The nanobody in this story covers a patch of beta strands, with loops and a short stretch of helix at its edges, on a FAD-binding FR-type domain-containing protein from Bacteroidia. Leucines and threonines share this surface with lysines and glutamates.

Target sequence: MATISKAKVLSIKEHGSEIREYTFLLEKNHYFEAGSFLQLTLEQKEEYTRWPDSRNFSIASAFSEAGTIKLVIEKVGVYTTRIFNELSVGSVCTVKYAFGDFLLPFFDKTAPVCCIAGGTGIAPILSFCEQLQREHQSNRLHVYYSFKNEAEQQGVEILKTMVPPSQLHLFCTRQALHNLPNRRMDWNDIQQSKLDLKQAHFYICGGESFTSYFRKNLNEVGAANIYTDEW

Starting nanobody: EVQLVESGGGLVQAGGSLRLSCAASGFTISEAVSTWYRQAPGKEREWVAAIFSDGSTMYADSVKGRFTISRDNSKNTVYLQMNSLKPEDTAVYYCNVLIIESTGLIPDYWGQGTQVTVSS

Folding the sequences together gives this model.
Amino acid sequence: MATISKAKVLSIKEHGSEIREYTFLLEKNHYFEAGSFLQLTLEQKEEYTRWPDSRNFSIASAFSEAGTIKLVIEKVGVYTTRIFNELSVGSVCTVKYAFGDFLLPFFDKTAPVCCIAGGTGIAPILSFCEQLQREHQSNRLHVYYSFKNEAEQQGVEILKTMVPPSQLHLFCTRQALHNLPNRRMDWNDIQQSKLDLKQAHFYICGGESFTSYFRKNLNEVGAANIYTDEW
Amino acid sequence: EVQLVESGGGLVQAGGSLRLSCAASGFTISEAVSTWYRQAPGKEREWVAAIFSDGSTMYADSVKGRFTISRDNSKNTVYLQMNSLKPEDTAVYYCNVLIIESTGLIPDYWGQGTQVTVSS
């Protein structure tokens, strides 16, 4: 059941001019599964008999008893521009959570979890990383993450902390960075992992063309467990 | 090492007042977000009040106007002044501190809790 809560901005971390990482303190802290998303509204009301205009964001953190959540927000239109302009540290907005089916496998606690993310599609993957670390299962994580440039590498420090180094694969498409491919990630990159296609769980999050490309290739080789989240 | 020591709980009649204290060591309280939570028997832990590093405060609707969170930087201590207490305020009250690291990680620390019982 979805919960409506006030959310106060604790911090804002800028990743260039177009991407921000917001940390909020929730007034009403209820359990949510890693990979869930919320609806954020800037409209303040005493009661929400009708849910106002809002935007969906994947929760970029795992459930915390302290009531904190993180969002990775890209400025892509009028409403996200309002978010950047209206929410500063100490500001209050309202969220409704939790939604979505892009979740870690309930009954499989041993198979590899292979995450394929583009841009802000890294957000639910960060939530998976935190959850699996708490469960002492970080060795299951394989992360393939493509971002535009050094400024827009949101969450990379957290990924380096939580994902085994040999299982973390970073791609920077629009800037040459030391020891990183300066190109788009493709299917050949995933094939080199040699993961067991029958057991591994493949999670794909990014734009429509990105997700369609990797889903198609995984289907063609007979991967058993494929999950997609489009934004 | 970060440590939080809570005190001030007890038994009080409805309409009465209590002041909870959370004494901190191992970090500077003014640089962190300090929060009081409470948990009644058989219920989920719920957020009550927070004081932010800039001194601003936030309260749950159920306690606005009755509870005041504050801190004393010289004593490295956070307080919760609870006035006009009601039986539904009966709970174990927990102090929580959030430290926002430059990495983006937010380690948090909890006290062991202090019992507040409000009799009718």

All structures and changes in binding here are computed, not measured. Nanobody residues are numbered sequentially, without an antibody numbering scheme.

## Positions 58 and 103

With methionine 58 to glutamine and threonine 103 to tyrosine, predicted binding is far worse than that of the starting design. Met58 in CDR2 rests against the target's Lys8, while Thr103 in CDR3 grazes its Lys13 and Ile158. The mutant has no reliable pose, so either the added polarity or the added bulk could be responsible.

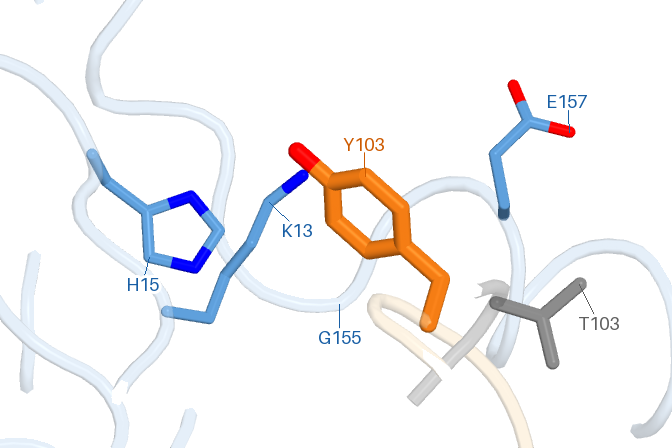
Threonine 103 to tyrosine, with the old side chain gray, the new one orange, and target Lys13, His15, Gly155 and Glu157 blue. Each close-up shows one of several predicted models, with close polar atoms joined by dashes; the text goes by what most predictions agree on, which may be fewer bonds.

## Positions 33 and 98

As a result of valine 33 to threonine and leucine 98 to isoleucine, predicted affinity rises sharply, making this the running best. In CDR1, Val33 lies against the target's Leu10, whereas Thr33 only brushes Leu10 and Leu25. In CDR3, Ile98 keeps leucine's contact with target Thr68 and adds Ala66.

Nearby, the binder's Ile100 gains target Thr23, while its Thr57 loses a backbone hydrogen bond to Lys8. A closer CDR3 fit may explain the gain, but neither mutation is tested alone.

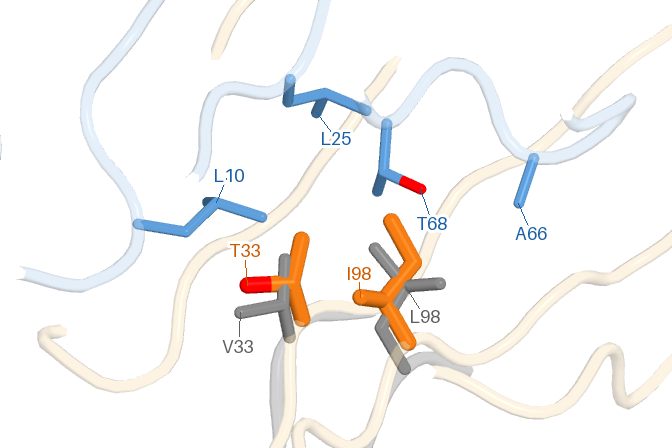
Valine 33 to threonine and leucine 98 to isoleucine, with target Leu10, Leu25, Ala66 and Thr68.

## Positions 102 and 104

In this model, serine 102 to valine and glycine 104 to isoleucine appear to leave the binder much worse at binding. Ser102 sits lightly against target Lys13, and the backbone of Gly104 hydrogen bonds to Lys70. The mutant cannot be placed with confidence, perhaps because branched side chains restrict the shape of CDR3.

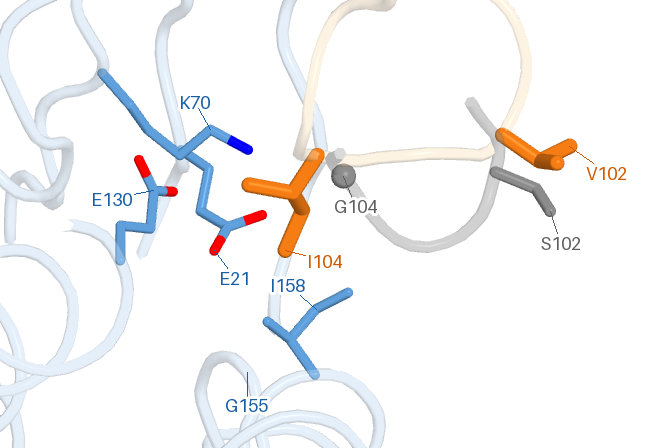
Serine 102 to valine and glycine 104 to isoleucine, with target Glu21, Lys70 and Ile158 among the residues drawn.

## Positions 50 and 106

If the binder takes on alanine 50 to tyrosine and isoleucine 106 to serine, its engagement is expected to be severely impaired. Ala50 in CDR2 just reaches target Leu25, and Ile106 in CDR3 leans on Thr68. No dependable pose emerges. Tyrosine may crowd the first site, or serine may offer too little hydrophobic surface at the second.

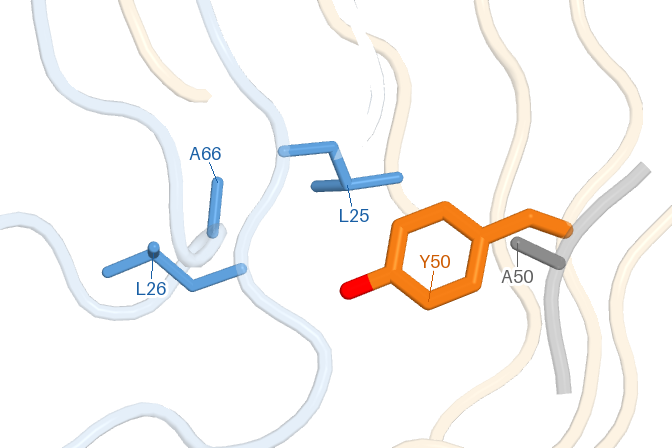
Alanine 50 to tyrosine, with target Leu25, Leu26 and Ala66.

## Position 53

Serine 53 to valine is predicted to enhance affinity, and it joins the running best. Neither residue at this CDR2 position touches the target steadily, and the binder's Ile100 even loses contact with Leu10. The contacts do not explain the gain, though valine might steady the loop.

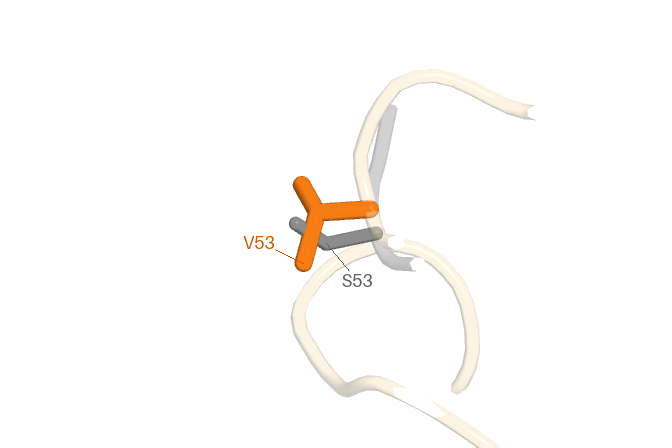
Serine 53 to valine, with no target residue close enough to draw.

## Positions 104 and 107

After glycine 104 to asparagine and proline 107 to phenylalanine, predicted binding is on par with that of the running best, which stays in place. Asn104 keeps the backbone bond to target Lys70, adds hydrogen bonds to Ser11 and Glu21, and lies against Lys13. Neither residue at 107 has a lasting target contact.

The binder's Ile98 and Ile100 gain packing, but its Tyr37 loses hold of target Glu65 and Ala66, and Met58 leaves Glu27. Gains and losses may cancel.

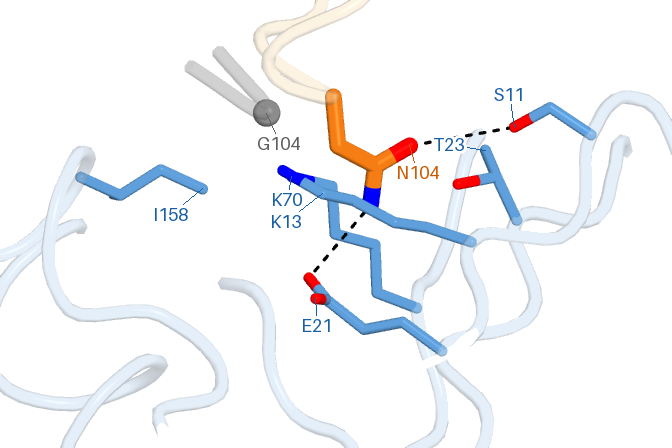
Glycine 104 to asparagine, with target Ser11, Lys13, Glu21 and Lys70 among the residues drawn.

## Position 104

With glycine 104 to asparagine alone, computed affinity falls steeply. Glycine's backbone bonds to target Lys70, but this mutant yields no trustworthy pose. Asparagine therefore seems tolerable only alongside Phe107, possibly because removing the rigid proline lets the loop adjust.

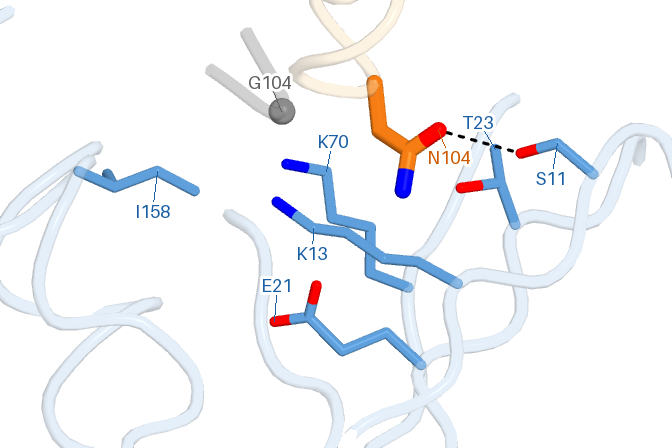
Glycine 104 to asparagine on its own, with target Ser11, Lys13, Glu21, Thr23, Lys70 and Ile158.

## Position 100

Isoleucine 100 to leucine appears, in the model, to leave the binder far worse at binding. The side chain trades target Thr23 for Leu10, and the framework's Tyr37 loses its hydrogen bond to the Glu65 backbone. These residues are isomers, so branching close to the backbone probably matters here more than hydrophobicity alone.

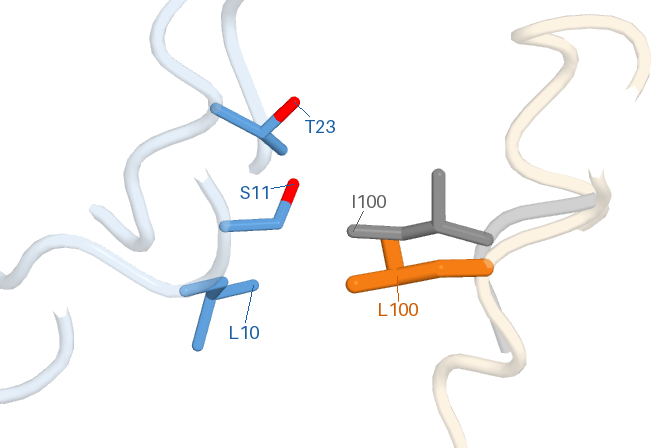
Isoleucine 100 to leucine, with target Leu10, Ser11 and Thr23.

## Position 106

Given isoleucine 106 to leucine, predicted engagement is impaired. Leu106 meets target Thr23 and Lys70 instead of Thr68. The binder's Ile100 shifts from Thr23 to Ser11, and Tyr37 lets go of Glu65 and Ala66. Leucine branches farther out and may intrude on the place Ile100 occupies.

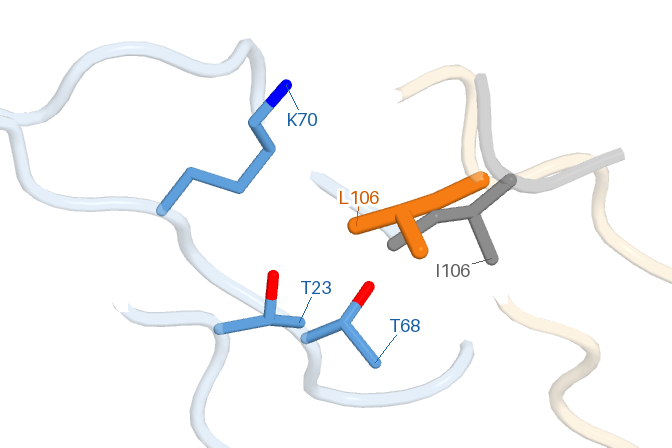
Isoleucine 106 to leucine, with target Thr23, Thr68 and Lys70.

## Position 52

Phenylalanine 52 to tryptophan is computed to reduce affinity greatly. Both CDR2 rings cover target Lys8, Leu10 and Leu25, and tryptophan adds a hydrogen bond to the Val9 backbone, while the binder's Tyr37 loses its packing against Ala66. These contacts hardly explain so large a drop, but the bigger ring may sit awkwardly.

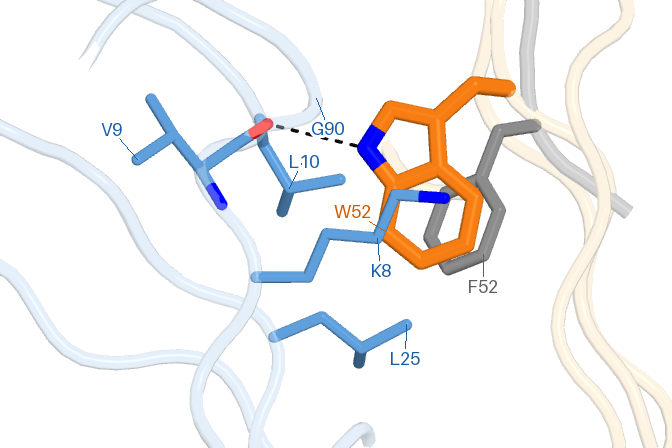
Phenylalanine 52 to tryptophan, with target Lys8, Val9, Leu10, Leu25 and Gly90.

## Positions 106 and 107

Predicted binding after isoleucine 106 to valine and proline 107 to phenylalanine is better than that of the running best, and both are carried forward. Val106 stays on target Thr68, while Phe107, like proline, makes no steady contact. The binder's Ile98 picks up Ala66, and Ile100 regains Leu10.

The gain comes although Tyr37 loses its Glu65 bond and Ala66 packing, and the binder's Lys64 nears the similarly positive target Lys6. Valine retains isoleucine's early branch, which may suit this spot, but the credit belongs to the pair.

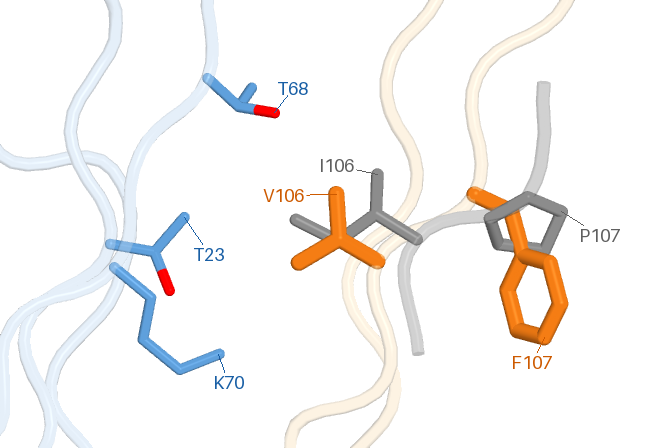
Isoleucine 106 to valine and proline 107 to phenylalanine, with target Thr23, Thr68 and Lys70.

## Positions 59 and 98

Tyrosine 59 to tryptophan and isoleucine 98 to arginine send predicted affinity far down, leaving no credible pose. Tyr59 in CDR2 only skims target Glu27, but Ile98 nestles among Leu10, Ala66 and Thr68. A long, charged arginine seems ill suited to that uncharged patch, though tryptophan may contribute too.

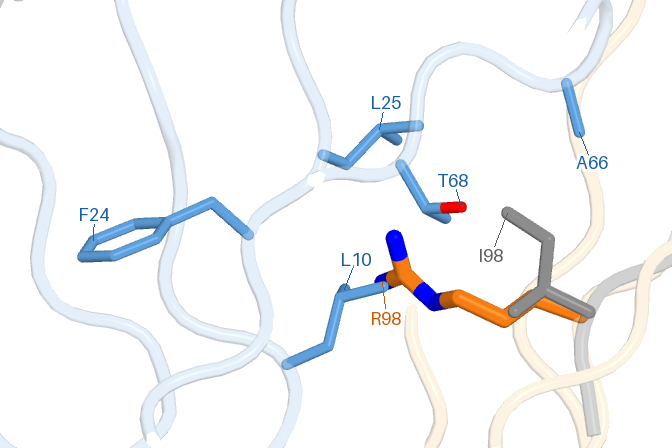
Isoleucine 98 to arginine, laid onto the earlier design's pose, with target Leu10, Phe24, Leu25, Ala66 and Thr68.

## Positions 56 and 105

In the model, serine 56 to glycine and leucine 105 to proline leave the binder much worse at binding, with its position uncertain. Ser56 in CDR2 hydrogen bonds to target Lys8, and Leu105 in CDR3 meets Ile158 on the helix. Glycine lacks the hydroxyl, while proline shortens the side chain and constrains the backbone. Either could be costly.

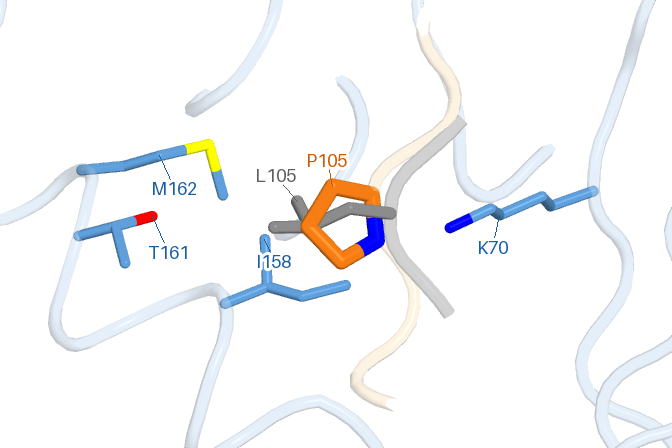
Leucine 105 to proline, with target Lys70, Ile158, Thr161 and Met162.

## Positions 58 and 100

If the binder takes on methionine 58 to threonine and isoleucine 100 to glycine, its engagement is expected to suffer badly. Met58 lies along target Lys6 and Lys8, and Ile100 spans Leu10, Ser11 and Thr23. Both mutations strip away hydrophobic surface, which may be why no convincing pose remains.

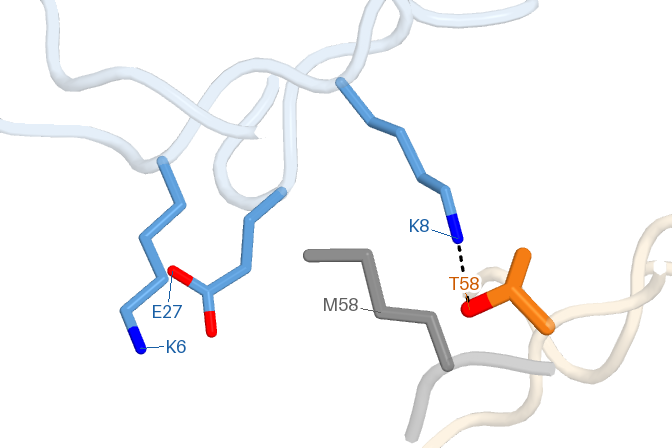
Methionine 58 to threonine, with target Lys6, Lys8 and Glu27.

## What this target wants

The best design overall carries Thr33, Val53, Ile98, Val106 and Phe107. Its modelled interface is confident, and it is predicted to bind far better than the starting nanobody.

Final nanobody: EVQLVESGGGLVQAGGSLRLSCAASGFTISEATSTWYRQAPGKEREWVAAIFVDGSTMYADSVKGRFTISRDNSKNTVYLQMNSLKPEDTAVYYCNVIIIESTGLVFDYWGQGTQVTVSS

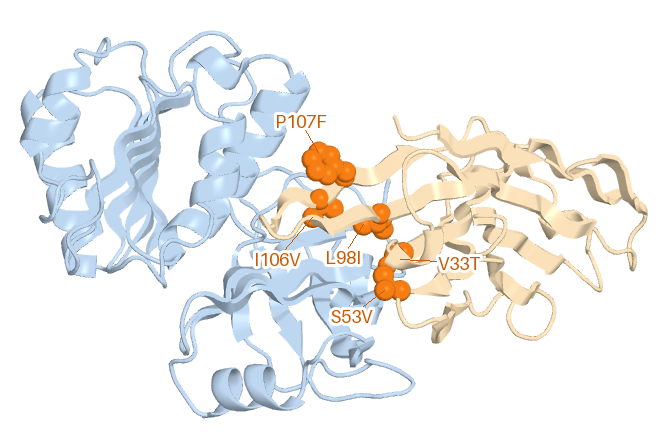
The final complex, with the target pale blue, the binder pale orange, and side chains that differ from the start as orange spheres.

The predictions favor compact hydrophobic side chains, branched near the backbone, in CDR3: the binder's Ile98, Ile100 and Val106 cover the target's Leu10, Thr23, Ala66 and Thr68. They also favor Phe52 over Lys8, Leu10 and Leu25, and Gly104 with its backbone bond to Lys70. The binder's Ser56, Met58 and Leu105 look worth keeping, although each changes only in paired mutants.

The predictions argue against leucine at 100 or 106, tryptophan at 52, asparagine at 104 while Pro107 remains and, less certainly, charge at 98. On this surface, fit appears to count for more than extra hydrogen bonds.